Target, the ABC-type transporter Mla subunit MlaD from Actinomadura (possibly a single domain): MSQNDDYRINITGNVSGQVGSGRNVHQTQNVGAARADEVTAALDRLEDLLRRHADRLAEADRATRDVEALRRELQEPDPDPEALRDTTGRLARRVAGVTVLVEAVNGLTALLGLGG

Starting minibinder, 69 residues: SDDEEEEEFFEFVLDILFAIYKKPPNKNLSPEEFFEKAKNSPSFRSLFKSSAGAEELREKFIAYLEERQ

Computed backbone of the complex, before any changes:
Amino acid sequence: MSQNDDYRINITGNVSGQVGSGRNVHQTQNVGAARADEVTAALDRLEDLLRRHADRLAEADRATRDVEALRRELQEPDPDPEALRDTTGRLARRVAGVTVLVEAVNGLTALLGLGG
Amino acid sequence: SDDEEEEEFFEFVLDILFAIYKKPPNKNLSPEEFFEKAKNSPSFRSLFKSSAGAEELREKFIAYLEERQ
């Protein structure tokens, strides 16, 4: 039950996995453990960027709480995609005007599979 | 100042790539093999804004690993 084997990420075998038929396509939709590692790293780095640029943001405290909300939602067994979209959308608006933060939020959005 | 923000974004991307690379089985790949697979991954493709940006990130990733090891 305790699946602490999150260190196994299928980048090598299944990142280009769009070519394989009959392979483990299941991981492409929901690789929670592997995605959790990627997303956790991104959230940690985004918090660090927010701290470094907080004085450039009118709502820095709220942006930080948005990142915390994303982290909490992603720790749920069944994260709600609508909650993730709403929170990343608020975060993107709150960091508008600081280019590095906008790009980091866009990157997080892509990692979460929420981009178009 | 724009250069500084671009460097911070590269650092953001490199930190994520390193967190993934250091886990088995990814760490069994050469850094170059890992980067190529990550660059082509659906999850990371949008992070590489252009082919020129991707080439610059590759050089930085190799240097980044040497500093973090």
């Amino acid at each position: 039950m305790s699946q602490n084997d999150d260190y196994r990420i299928n980048i090598t075998g299944n990142v280009s996995g769009q070519v394989g038929s009959g392979r483990n396509v299941h991981q492409t939709q929901n690789v929670g453990a592997a995605r959790a590692d990627e997303v956790t790293a991104a959230l940690d780095r985004l918090e660090d960027l927010l701290r470094r640029h907080a004085d450039r943001l009118a709502e820095a405290d709220r942006a930080t709480r948005d990142v915390e909300a994303l982290r909490r939602e992603l720790q749920e067994p069944d994260p709600d995609p609508e909650a993730l979209r709403d929170t990343t959308g608020r975060l993107a608006r709150r960091v508008a005007g600081v280019t590095v933060l906008v790009e980091a939020v866009n990157g997080l959005t892509a990692l979460l599979g929420l981009g178009g | 100042s724009d250069d500084e923000e671009e460097e911070e974004f590269f650092e953001f991307v490199l930190d994520i790539l390193f967190a993934i690379y250091k886990k088995p089985p990814n760490k069994n790949l050469s850094p170059e093999e890992f980067f190529e697979k990550a660059k082509n991954s659906p999850s990371f493709r949008s992070l590489f804004k252009s082919s020129a940006g991707a080439e610059e990130l590759r050089e930085k990733f190799i240097a980044y690993l040497e500093e973090r090891q």

The site lay on two helical stretches of the target. One ran from Ala34 to Arg56, with acidic Asp37 and Glu38 near one end and basic Arg45, Arg52 and Arg56 farther along. The other, Thr99 to Leu111, was largely small or nonpolar apart from Glu103. All structures, gains and losses described here were computed, not measured. The starting binder could not be placed on the target with confidence.

## Variant 1: D15S and F44V

By the model's reckoning, the D15S/F44V variant was a stronger binder than the starting design. A defined pose emerged, with Ser15 in the binder's first helix grazing target Ala41, and loop residue Val44 grazing target Leu111. Shedding a charge or a bulky ring may have eased the fit, though neither substitution was tested alone. This became the parent, the design on which further substitutions were made.

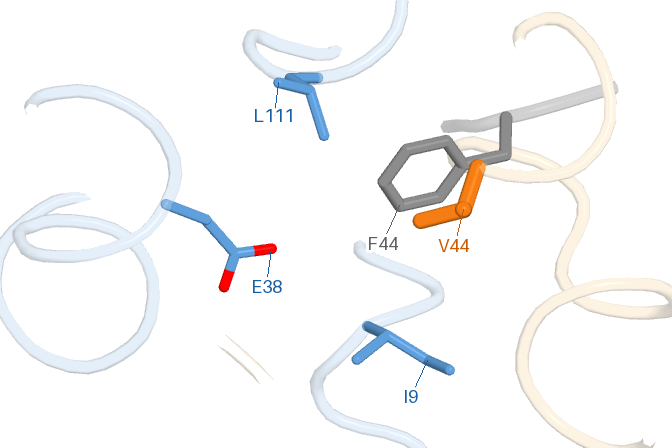
F44V near target Ile9, Glu38 and Leu111, with the old side chain gray, the new one orange and target residues blue. Throughout, dashed lines are the polar contacts of just the one model drawn; the text counts only contacts that most of the models share.

## Variant 2: F12Y and L47I

Given F12Y and L47I, the model expected greatly diminished binding. In the parent, Phe12 lay against target Ala42, Arg45 and Ala104, and Leu47 against target Gly107. The variant had no reliable pose. A hydroxyl may have suited the largely nonpolar patch poorly, or isoleucine's branch may have fitted badly against the glycine.

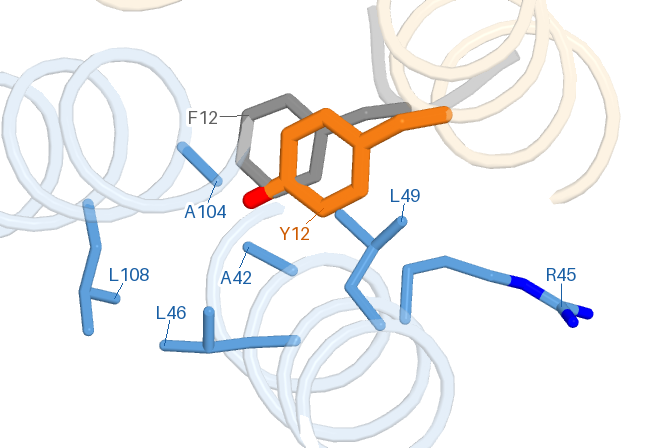
F12Y among target Ala42, Arg45, Leu46, Leu49, Ala104 and Leu108.

## Variant 3: S15F

S15F was predicted to be highly detrimental to binding. Ser15 had only brushed target Ala41, and with phenylalanine the binder could no longer be placed. There was probably too little room between the helices for a ring.

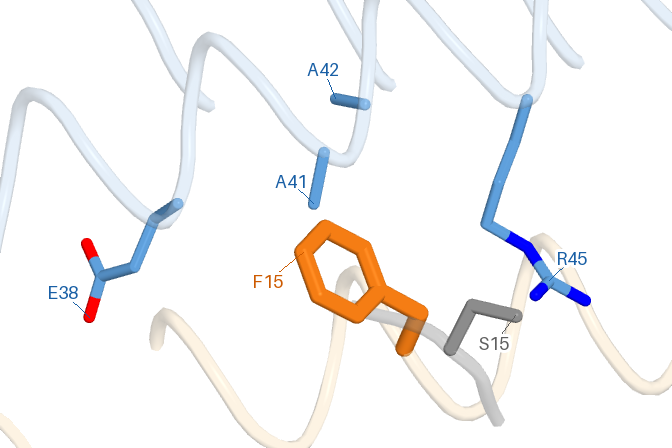
S15F beside target Glu38, Ala41, Ala42 and Arg45.

## Variant 4: E5F and S46L

Together, E5F and S46L sharply reduced predicted binding. Binder Glu5 had rested on target His53 and Val100 and formed a salt bridge with Arg56, while Ser46 skimmed target Ala110. No dependable pose remained. Losing the charge pair was a plausible cause, as was crowding by leucine.

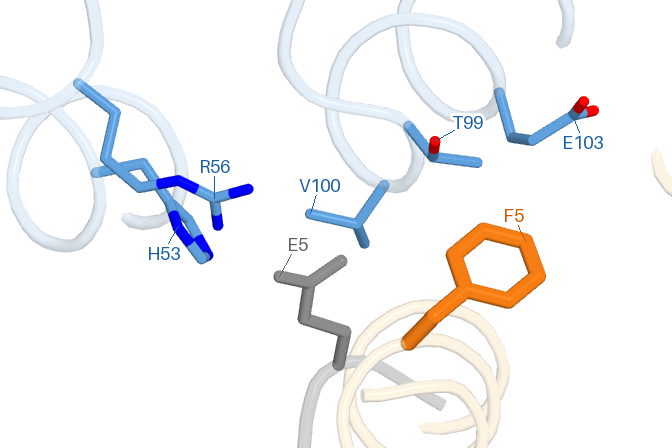
E5F near target His53, Arg56, Val100 and Glu103.

## Variant 5: F9Y and P24A

The F9Y/P24A variant was expected to bind more avidly than the parent. Binder residue 9 leaned on target Glu103 as either ring, and loop residue 24 made no lasting contact either way, so the contacts left the gain unexplained. Tyrosine's polar tip may suit a neighboring carboxylate, or alanine may have relaxed the loop. Both were carried forward.

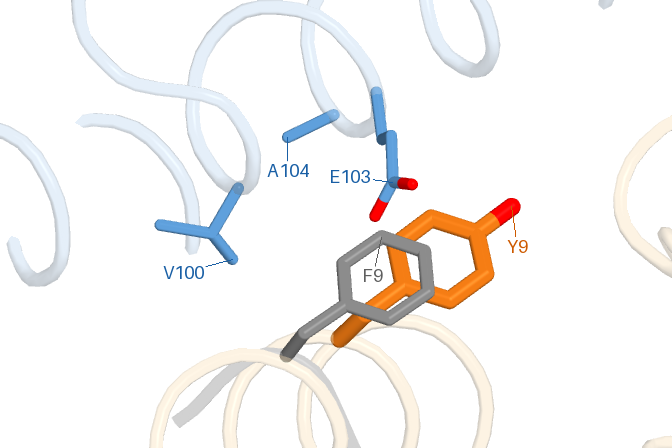
F9Y beside target Val100, Glu103 and Ala104.

## Variant 6: E11R and P42M

E11R with P42M lowered predicted affinity steeply. Binder Glu11 had formed salt bridges with target Arg45 and Arg52, whereas Pro42 had no persistent contact. The pose became uncertain, most likely because a positive charge now faced those arginines, although a change in the loop could not be excluded.

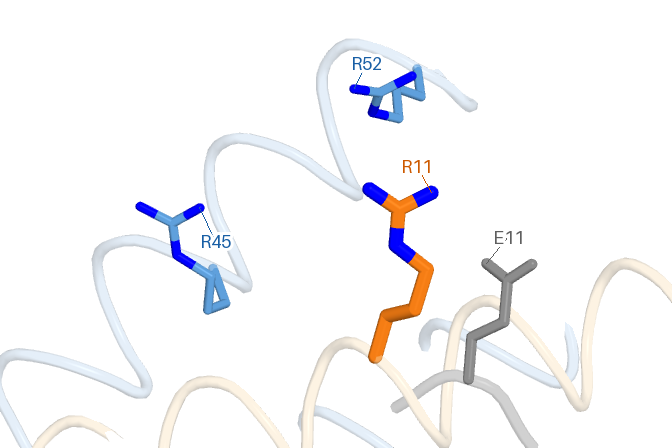
E11R facing target Arg45 and Arg52.

## Variant 7: Y9F and K23S

The model rated the Y9F/K23S variant a far weaker binder than the parent. Binder Tyr9 had lain against target Glu103, and Lys23 against target Asp37. No convincing pose survived. Serine lacks the reach and positive charge that suit this acidic end of the site, but the lost hydroxyl may also have contributed.

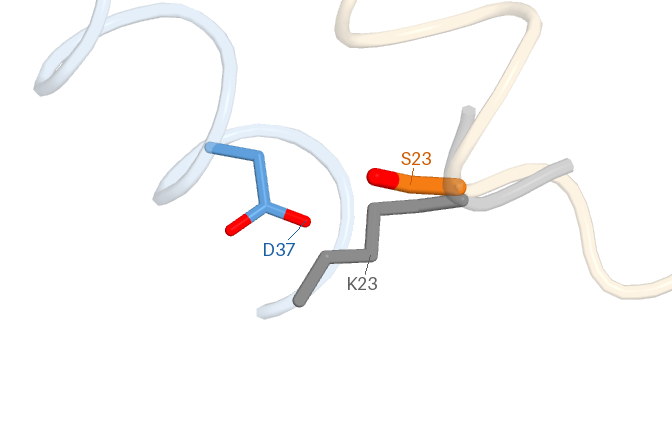
K23S near target Asp37, with the variant laid onto the parent's pose.

## Variant 8: Y9F and V44L

With Y9F and V44L, the model expected diminished binding. Phe9 kept target Glu103 and added Ala104, binder residue 44 traded a glancing contact with target Glu38 for one with Leu111, and binder Lys23 gained a salt bridge to target Asp37. These added contacts did not account for the decline.

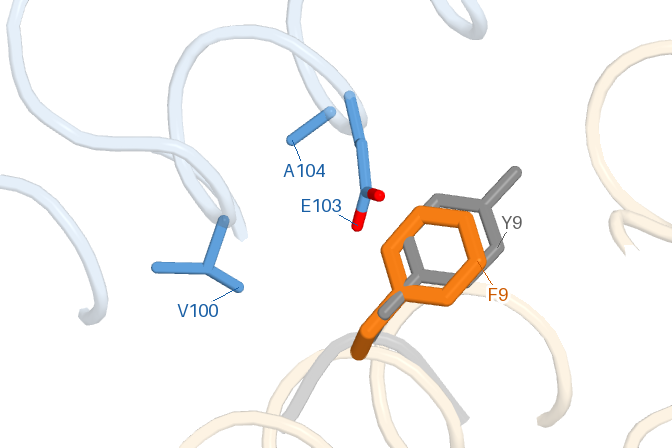
Y9F beside target Val100, Glu103 and Ala104.

## Variant 9: K23R

K23R was predicted to benefit binding. Where lysine had rested on target Asp37, arginine lay against Ala34 and formed a salt bridge with Glu38, and the pose shifted. Its longer reach and broad guanidinium group probably engaged the acidic patch better. This variant became the parent.

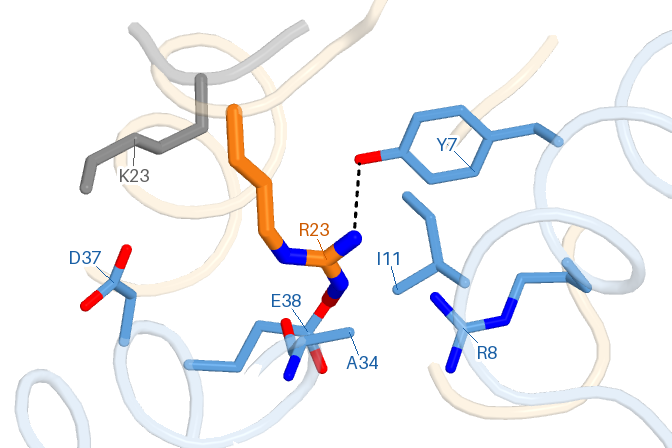
K23R near target Ala34, Asp37 and Glu38.

## Variant 10: V44L

On its own, V44L reduced modelled binding. Val44 had no consistent target contact in this parent, and leucine merely brushed target Leu111. The contacts gave no clear reason, but the result suggested that V44L could also have caused the decline in variant 8.

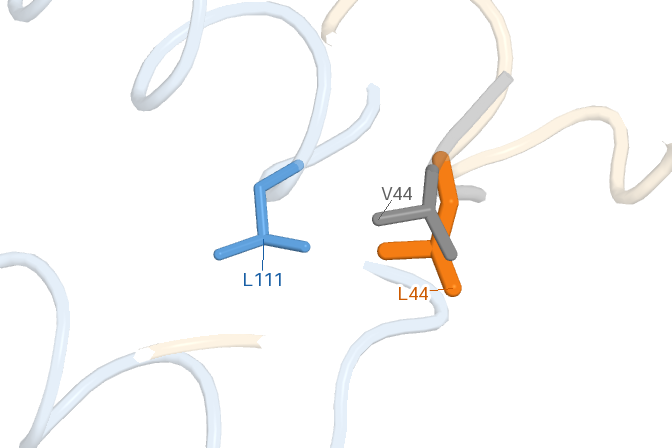
V44L beside target Leu111.

## Variant 11: A38T and L47M

The A38T/L47M variant was expected to hold the target more tightly than the parent. Met47 kept leucine's contact with target Gly107 and also reached Leu111. Residue 38, in the binder's second helix, made no regular contact before or after. Flexible methionine may have followed the nonpolar surface better, though an indirect effect of threonine remained possible. Both were kept.

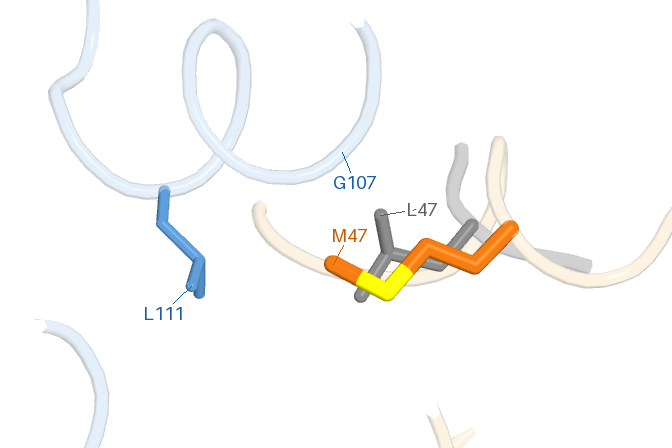
L47M against target Gly107 and Leu111.

## Variant 12: D2A and I16V

D2A with I16V raised predicted affinity. Val16 sat on target Ala42 and Leu111 just as isoleucine had, and binder residue 2 stayed out of steady contact. Binder Arg23 lost the packing and salt bridge it had by then made with target Asp37. The contacts did not explain the gain, though the smaller valine may have fitted more easily. This variant became the parent.

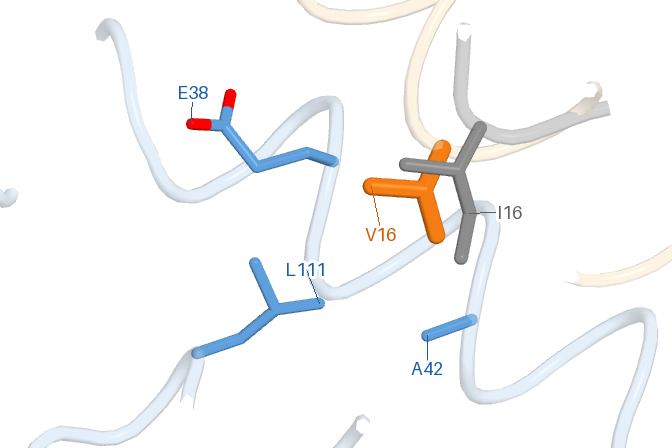
I16V near target Glu38, Ala42 and Leu111.

## Variant 13: S43A and S50A

In the model, the S43A/S50A variant was a much weaker binder than the parent. Ala43 kept serine's light contacts with target Ala110 and Leu111 and added Glu38, while Ala50 newly grazed target Glu103. Binder Arg23 came to rest on target Asp37 but lost its salt bridge to Glu38. Binder Glu5 lost target His53, and binder Ala19 lost target Glu38. Removing the loop hydroxyls seemed to have unsettled both ends of the first helix.

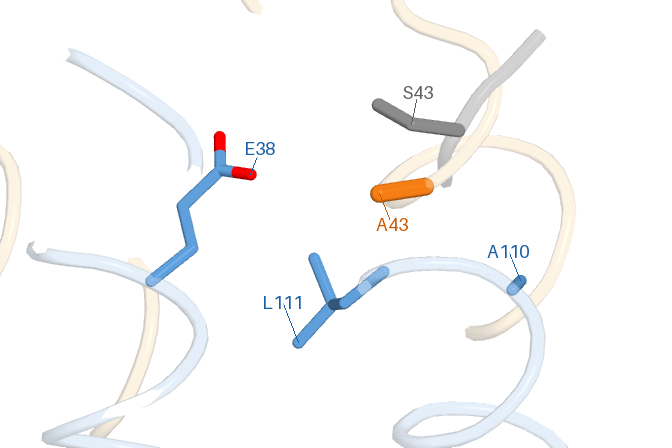
S43A near target Glu38, Ala110 and Leu111.

## Variant 14: Y9K and E11Y

Given Y9K and E11Y, the model expected much poorer binding. The pair removed the ring lying on target Glu103 and the carboxylate bridging target Arg45 and Arg52, and the binder could not be placed reliably. Any attraction between lysine and Glu103 apparently failed to compensate.

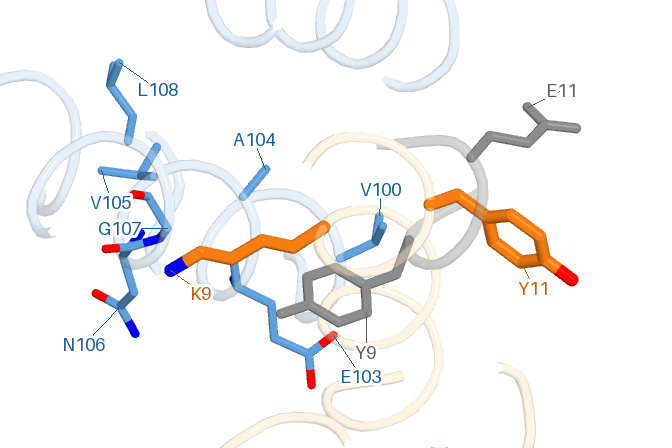
Y9K and E11Y with target Val100 and Glu103 to Leu108, the variant laid onto the parent's pose.

## Variant 15: S50A

S50A alone was predicted to be strongly detrimental. Neither side chain held a contact with the target, yet the pose shifted and binder Glu5 again lost target His53. The serine hydroxyl may help shape the binder's own loop. This substitution could by itself have explained the loss in variant 13.

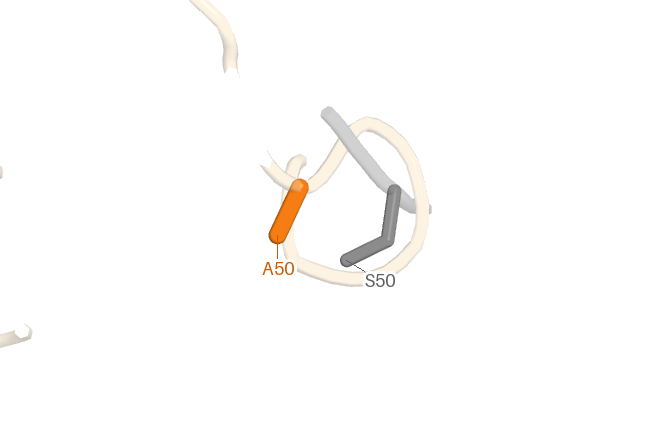
S50A, with the parent laid onto the new pose and no target residue close enough to draw.

## Variant 16: V16D and S43Q

V16D and S43Q together cut predicted binding severely. Val16 had nestled against target Ala42 and Leu111, and Ser43 had skimmed target Ala110 and Leu111. No trustworthy pose was found. A carboxylate on this nonpolar patch was the likelier cause, though glutamine may have added crowding.

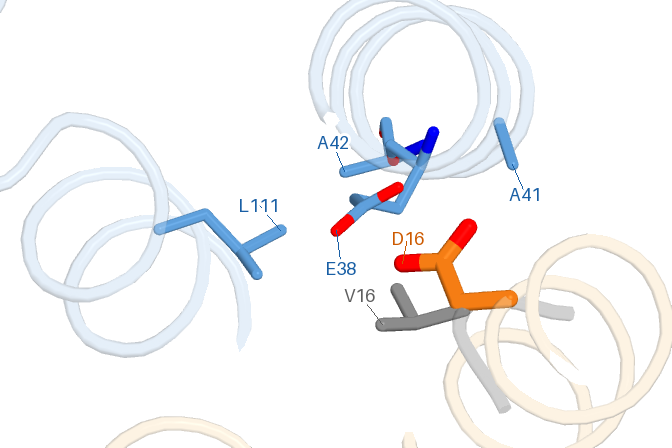
V16D near target Glu38, Ala41, Ala42 and Leu111, with the variant laid onto the parent's pose.

## Variant 17: Y9M and A19Y

The Y9M/A19Y variant was expected to bind far less avidly than the parent. Tyr9 had lain on target Glu103, and Ala19 close against target Asp37 and Glu38. The pose was no longer well defined. Tyrosine may have been too large for alanine's space, or methionine a poor replacement for the ring.

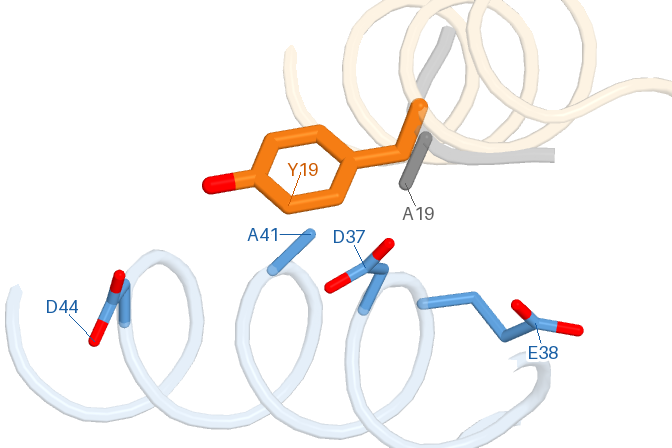
A19Y near target Asp37, Glu38, Ala41 and Asp44, with the variant laid onto the parent's pose.

## What the target favors

The best design was variant 12, carrying D2A, F9Y, D15S, I16V, K23R, P24A, A38T, F44V and L47M. It had a confidently modelled interface and was predicted to bind far better than the start.

Final sequence: SADEEEEEYFEFVLSVLFAIYKRAPNKNLSPEEFFEKTKNSPSVRSMFKSSAGAEELREKFIAYLEERQ

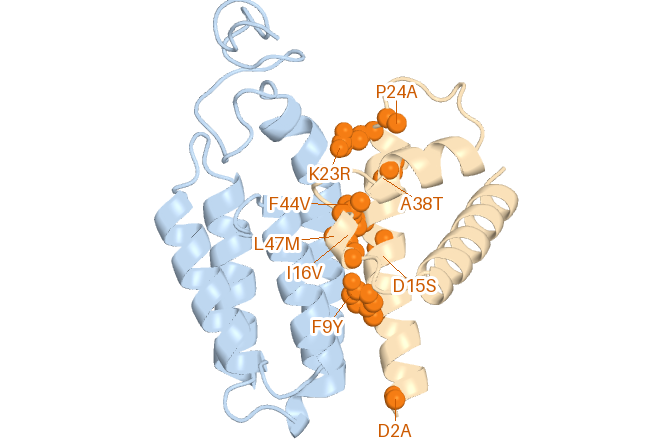
The final complex, with the target pale blue, the binder pale orange and side chains that differ from the start as orange spheres.

The predictions favored a binder whose first helix carried the interface and matched the target's charges. At the basic end, this meant glutamates: Glu5 paired with target Arg56, Glu11 with Arg45 and Arg52, and Glu8, which was never varied, with Arg52 while hydrogen bonding to His53. At the acidic end, arginine was preferred to lysine at binder position 23, where it paired with target Glu38 and hydrogen bonded to the backbone of Ala34.

Between these ends, the favored design placed Phe12 on target Ala42 and Ala104, Val16 on Ala42 and Leu111, Tyr9 on Glu103 and Ile20 on Glu38. Small side chains, Ser15 and Ala19, lay where the helices came close, and the loop's flexible Met47 covered target Gly107 and Leu111.

Single substitutions argued against phenylalanine at binder position 15, leucine at 44 and replacing Ser50 with alanine, even though that serine made no steady contact. Less certainly, since the evidence came from paired substitutions, the predictions disfavored removing the acids at 5 and 11, a hydroxyl on the ring at 12, a charge at 16, bulk at 19, a short side chain at 23 and losing the ring at 9.